Interviewer: The target is Immunity protein 53 from Bacteroidota, possibly a single domain of it: MEILDWIQNWFKDNCDGDWEQGEGIQITTLENPGWEIEIDISNTSIANITIDGILNEKSKKDWYGVKIENQRFTASGDAGKLKFLLELFREMIEKIEN

The starting antibody Fv, with its heavy (H:) and light (L:) chains each numbered sequentially, is: VH: QVQLVQSGAELKKPGASVKLSCKASGYTFKYSYISWVKQATGQGLEWIGEIVPAWDRTYYNEKFKGRATLTADKSTSTAYMELRSLRSEDSAVYFCARADYNGRLIIWGTGTTVTVSS VL: DIQMTQSPSSLSASVGDRVTITCKASDHLDTGVAWYQQKPGQAPRLLISGTSRLQTGVPSRFSGSGTGKDYTLTISSLQPEDFATYYCQQSDDDTTTFGGGTKVEIK

Designer: Every structure and binding outcome here comes from computational prediction rather than measurement.

Interviewer: What does H:W55L do in CDR-H2?

Designer: It is expected to hurt, so the starting sequence remains the working design. H:W55 lies against target G53, W63, G65, V66, K67 and S76, and hydrogen bonds to S76. With leucine, the mutant has no reliable predicted placement. Glycine leaves room on a strand's surface for a flat ring, and leucine probably cannot cover that patch. It also has no side-chain hydrogen bond donor.

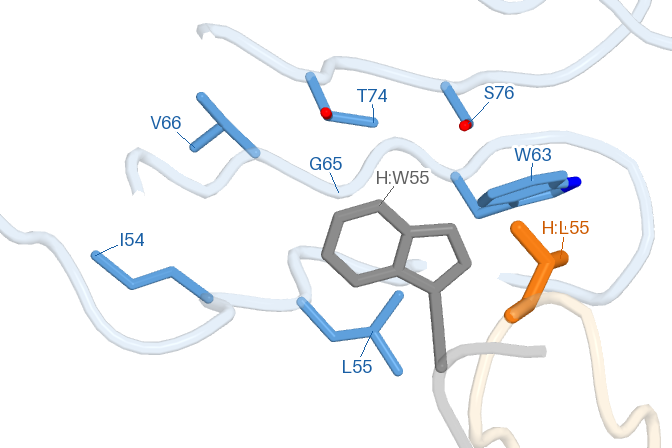
H:W55L is overlaid on the earlier pose near target W63, G65, V66 and S76, with the old side chain gray, the new one orange and target residues blue. The close-ups each come from a single predicted structure, whose polar contacts are dashed; the description keeps to bonds found in a majority of the models.

Interviewer: How about H:T28R in CDR-H1 together with H:Y101I in CDR-H3?

Designer: This mutant is superior by the score and becomes the working design. H:T28 only grazes target E31, whereas arginine forms a salt bridge with it and hydrogen bonds to the target T29 backbone. H:I101 keeps the tyrosine's contacts with target P33 and K61 and adds K60. Meanwhile, H:R98 loses its bridge to E31, and H:Y31 its backbone hydrogen bond to target N32. Either substitution, or both, could account for the gain.

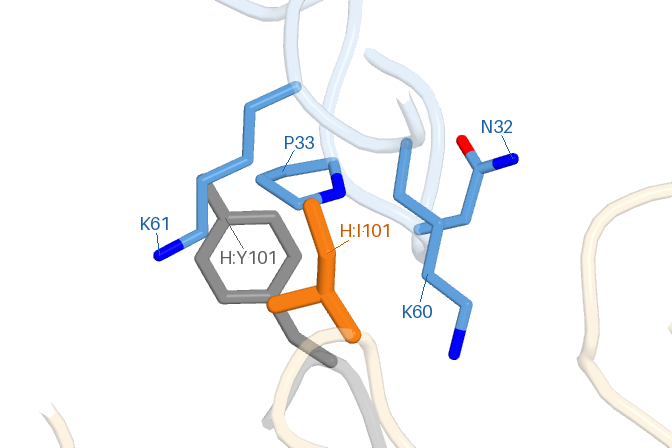
H:Y101I is shown with target N32, P33, K60 and K61.

Interviewer: And H:R28K?

Designer: The score is essentially unchanged, and arginine stays. Lysine still rests against target E31 but gives up the salt bridge and the bond to T29, which suggests neither is crucial here.

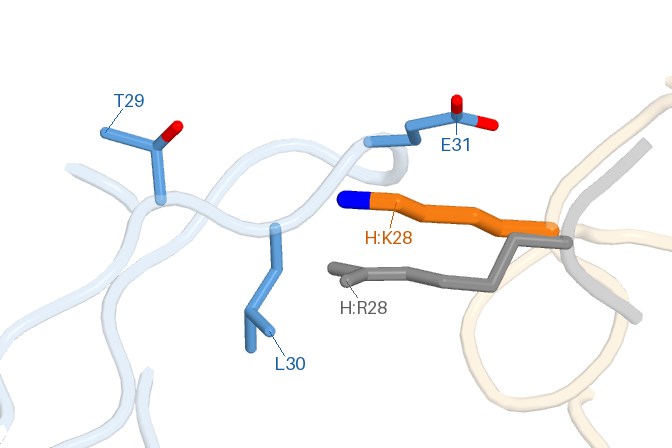
H:R28K is shown beside target T29, L30 and E31.

Interviewer: What happens with H:Y33F in CDR-H1 plus H:R57K in CDR-H2?

Designer: The mutant is expected to be a much weaker binder and is dropped. In the working design, H:Y33 touches target N32 and K60, while H:R57 lies along target L55, E57 and W63 and forms a salt bridge with E57. The mutant does not settle into a dependable binding position, and this pair alone cannot tell us which substitution is responsible.

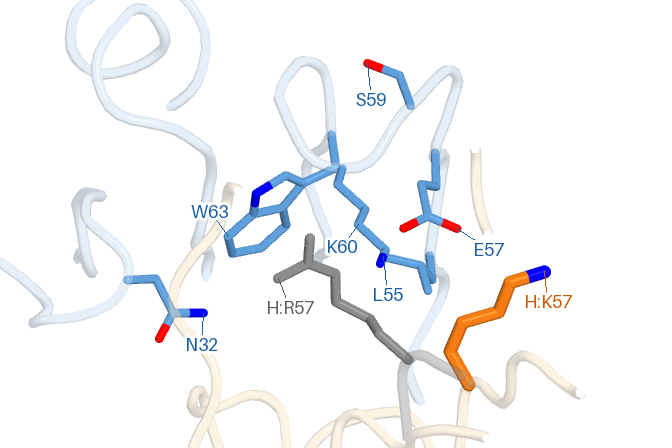
H:R57K is shown with target residues including L55, E57, K60 and W63.

Interviewer: What about H:Y31N, in CDR-H1?

Designer: It is expected to help, and it is carried forward. The tyrosine contacts target L30 and E36, hydrogen bonding to E36. Asparagine gives up E36, keeps L30 and restores the backbone hydrogen bond to target N32, although H:R28 loses its bond to target T29. A small polar side chain may let the loop sit more comfortably.

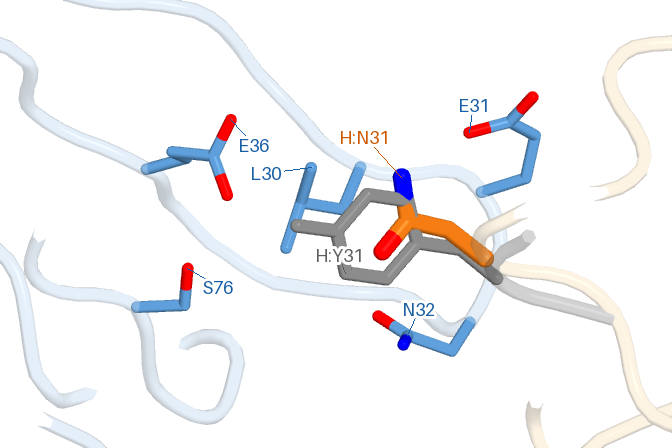
H:Y31N is shown among target L30, E31, N32, E36 and S76.

Interviewer: How does H:W55H fare?

Designer: It is far inferior by the score, so tryptophan stays. No convincing complex is predicted. Histidine is aromatic and can hydrogen bond, but it is smaller and more polar. Taken with leucine, this suggests that the patch around target W63, G65 and V66 needs the broad indole ring.

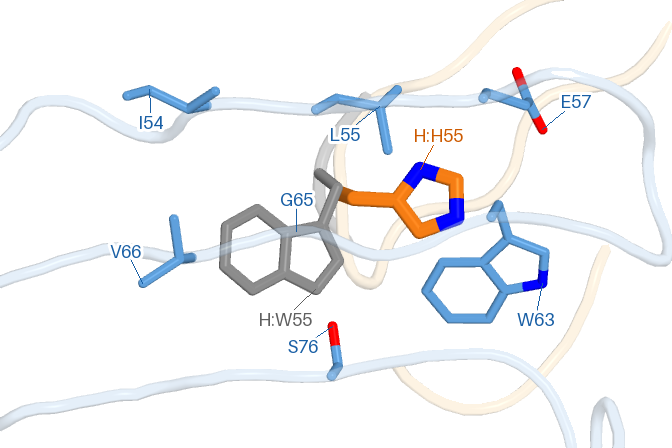
H:W55H is shown against target residues including W63, G65, V66 and S76.

Interviewer: And H:Y59F in CDR-H2?

Designer: This mutant is expected to be a stronger binder and takes over as the working design. Phenylalanine loses the hydrogen bond to target E57 but keeps the ring against E57 and K60. H:R57 gains packing against E57, and L:D94 now touches target S59. The ring appears to matter more than the hydroxyl, perhaps because E57 already has a charged partner in H:R57.

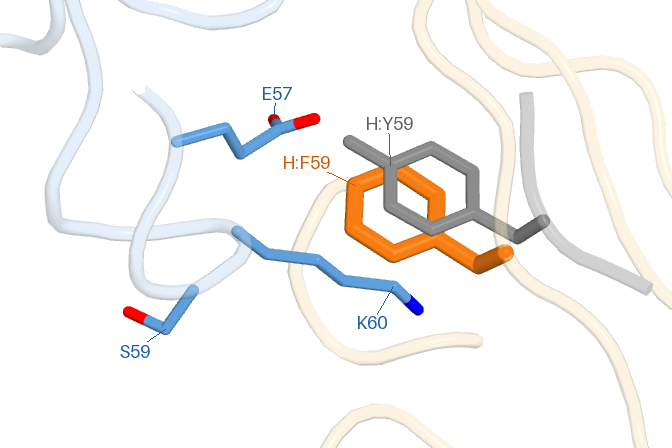
H:Y59F is shown next to target E57, S59 and K60.

Interviewer: What comes of combining H:Y33L and H:R57N?

Designer: The pair is expected to hurt badly, and neither is kept. The prediction cannot place the mutant with confidence. Leucine removes the ring beside target N32 and K60. Asparagine is neutral and much shorter than H:R57, which bridges to target E57 and hydrogen bonds to the K60 backbone. Either loss could matter.

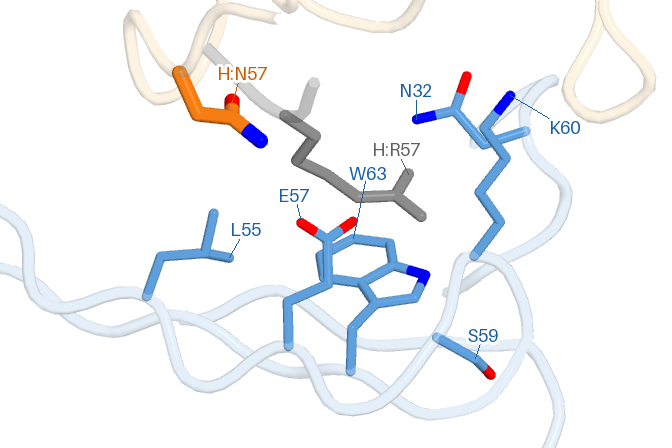
H:R57N is shown near target L55, E57, K60 and W63.

Interviewer: What does H:F59G do?

Designer: By the score it is greatly inferior, so phenylalanine remains. The mutant's position on the target is uncertain. Glycine removes all the side-chain packing against target E57 and K60, and its flexibility may also loosen CDR-H2.

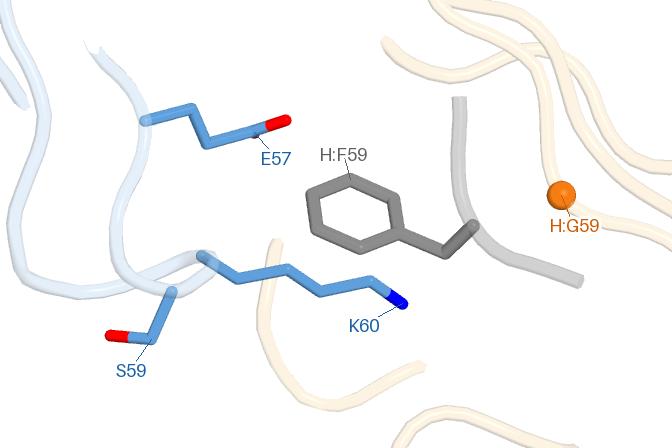
H:F59G is shown with target E57, S59 and K60.

Interviewer: And H:N31L?

Designer: We expect a much weaker binder and keep asparagine. Both residues touch target L30. H:R28 loses its salt bridge to target E31, but H:R98 gains one, H:Y33 bonds to the target N32 backbone, and H:W55 picks up target G53. These shifts do not explain so large a drop.

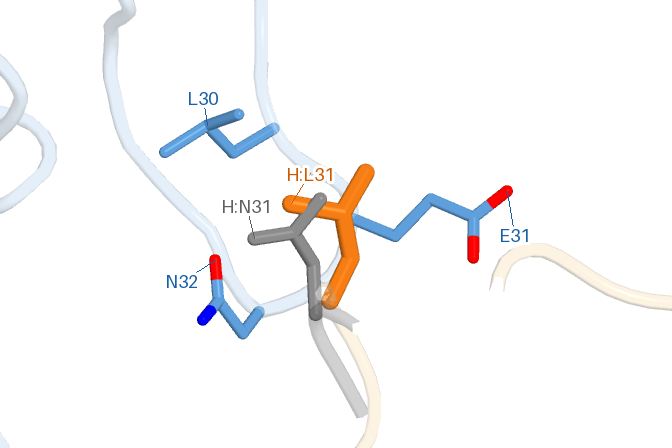
H:N31L is shown beside target L30, E31 and N32.

Interviewer: What about H:R57K on its own?

Designer: It is expected to hurt severely, so arginine stays. Although the charge is preserved, no trustworthy arrangement emerges. Arginine's flat guanidinium group can probably pack, pair with target E57 and reach the K60 backbone all at once, which lysine's single amino group would struggle to do.

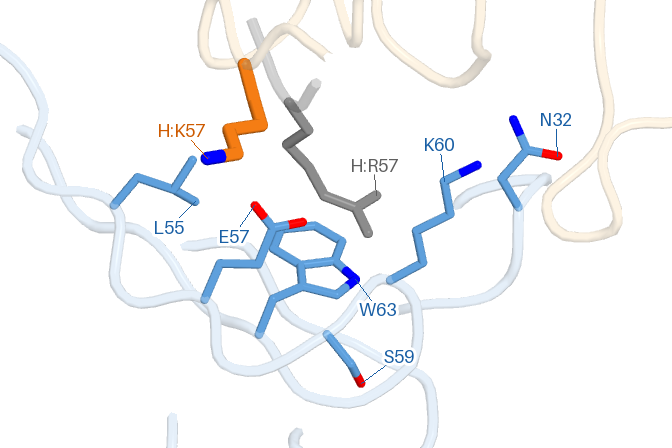
H:R57K is shown with target L55, E57, S59, K60 and W63.

Interviewer: And H:Y33F on its own?

Designer: That mutant is superior by the score and becomes the working design. Both rings sit against target N32 and K60, so the contacts do not reveal why. The hydroxyl has no steady hydrogen bond to the target at this stage, so removing it may spare the cost of partly burying it. This also points to H:R57K as the problem in their earlier pairing.

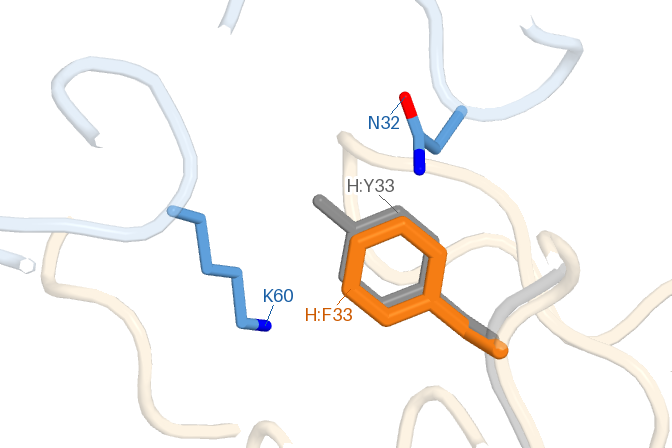
H:Y33F is shown alongside target N32 and K60.

Interviewer: How do H:N31R and H:F59D do together?

Designer: They are expected to give a far weaker binder, and both are discarded. The predicted docking is unreliable. H:N31 by now only brushes target L30, E31 and N32, and arginine adds bulk there. Aspartate replaces the H:F59 ring with a negative charge near target E57, which could repel it. The two effects cannot be separated.

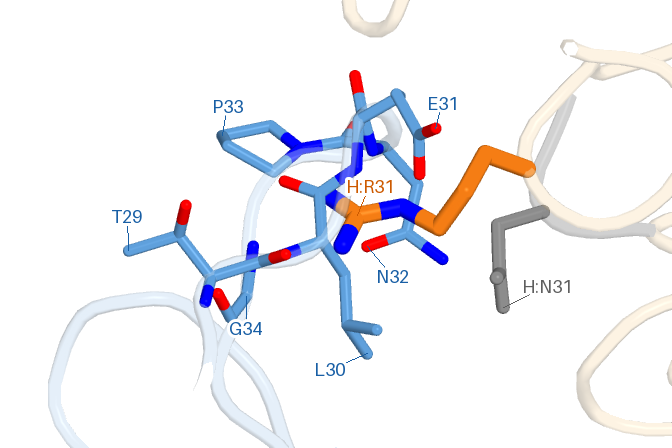
H:N31R is overlaid on the earlier pose, near target residues T29 through G34.

Interviewer: What is the effect of H:I106L in CDR-H3?

Designer: The score hardly moves, and the working design keeps isoleucine. Neither residue makes lasting contact with the target, so a neutral outcome is reasonable for two such similar side chains.

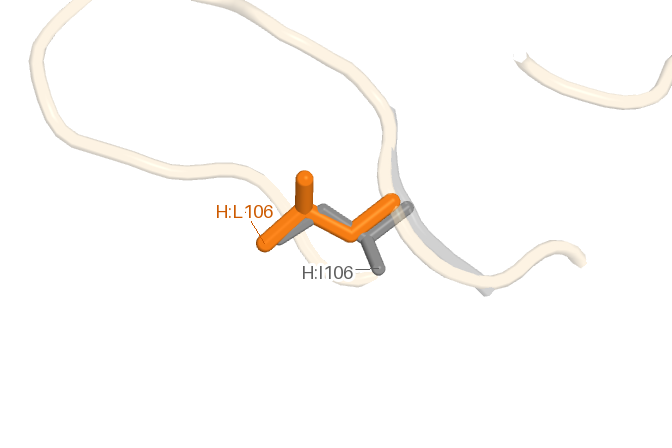
H:I106L is shown with no target residue close enough to draw.

Interviewer: What does H:R57K do now that H:F33 is in place?

Designer: It is again far inferior by the score and is not adopted. Arginine still packs against target L55, E57 and W63, bridges to E57 and bonds to the K60 backbone, while the lysine mutant has no credible placement. Positive charge alone seems insufficient.

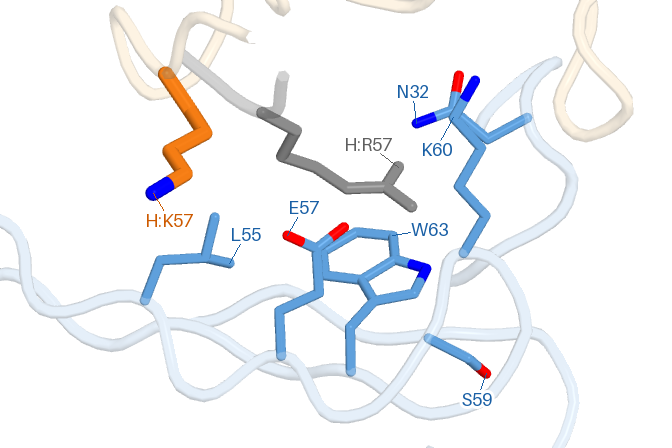
H:R57K is shown among target N32, L55, E57, S59, K60 and W63.

Interviewer: And H:I34V in CDR-H1?

Designer: It is expected to make little difference, so isoleucine stays. Neither side chain consistently touches the target, and the antibody appears to tolerate the slightly smaller one.

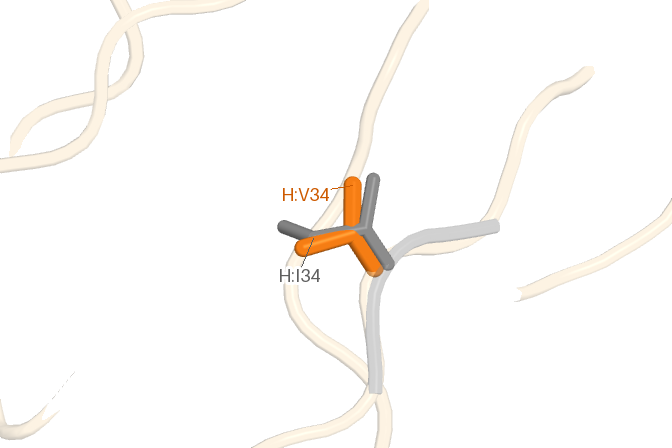
H:I34V is shown without target residues, as none lies near enough.

Interviewer: Which design comes out best overall?

Designer: The one carrying H:T28R, H:Y31N, H:Y33F, H:Y59F and H:Y101I. It is expected to be a much stronger binder than the starting antibody, though confidence in its predicted interface is only moderate.

Its sequence is: VH: QVQLVQSGAELKKPGASVKLSCKASGYRFKNSFISWVKQATGQGLEWIGEIVPAWDRTFYNEKFKGRATLTADKSTSTAYMELRSLRSEDSAVYFCARADINGRLIIWGTGTTVTVSS VL: DIQMTQSPSSLSASVGDRVTITCKASDHLDTGVAWYQQKPGQAPRLLISGTSRLQTGVPSRFSGSGTGKDYTLTISSLQPEDFATYYCQQSDDDTTTFGGGTKVEIK

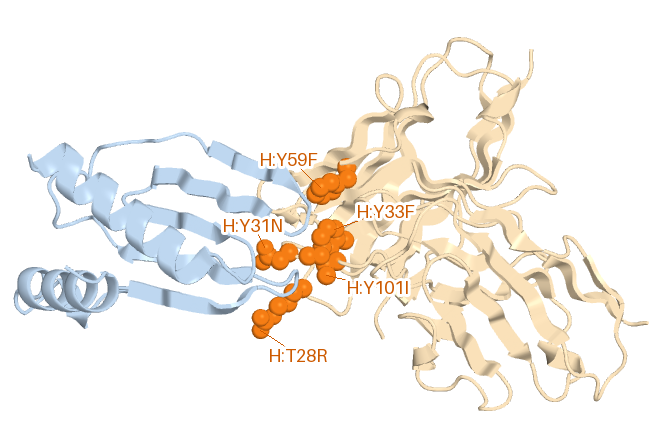
The whole final complex is shown with the target pale blue, the binder pale orange and the side chains that differ from the start as orange spheres.

Interviewer: So what does this target want from a binder?

Designer: The predictions favor a core built on CDR-H2: tryptophan at H:55 over the target's W63 to K67 strand and S76, arginine at H:57 paired with target E57, and a ring at H:59 against E57 and K60. Phenylalanine is preferred to tyrosine at both H:59 and H:33, and asparagine does best of the residues tried at H:31.

Around that core, target K60 meets H:E50 through a salt bridge and L:D94 through backbone hydrogen bonds, while H:N102 bonds to target K61, though none of these binder positions is tested by substitution. H:I101 packs against target P33, K60 and K61. It arrives together with H:R28, which faces target E31 and can be lysine at little cost.

The predictions argue against leucine or histidine at H:55, lysine at H:57, glycine at H:59 and leucine at H:31. Conservative changes away from the interface, at H:34 and H:106, offer no expected gain.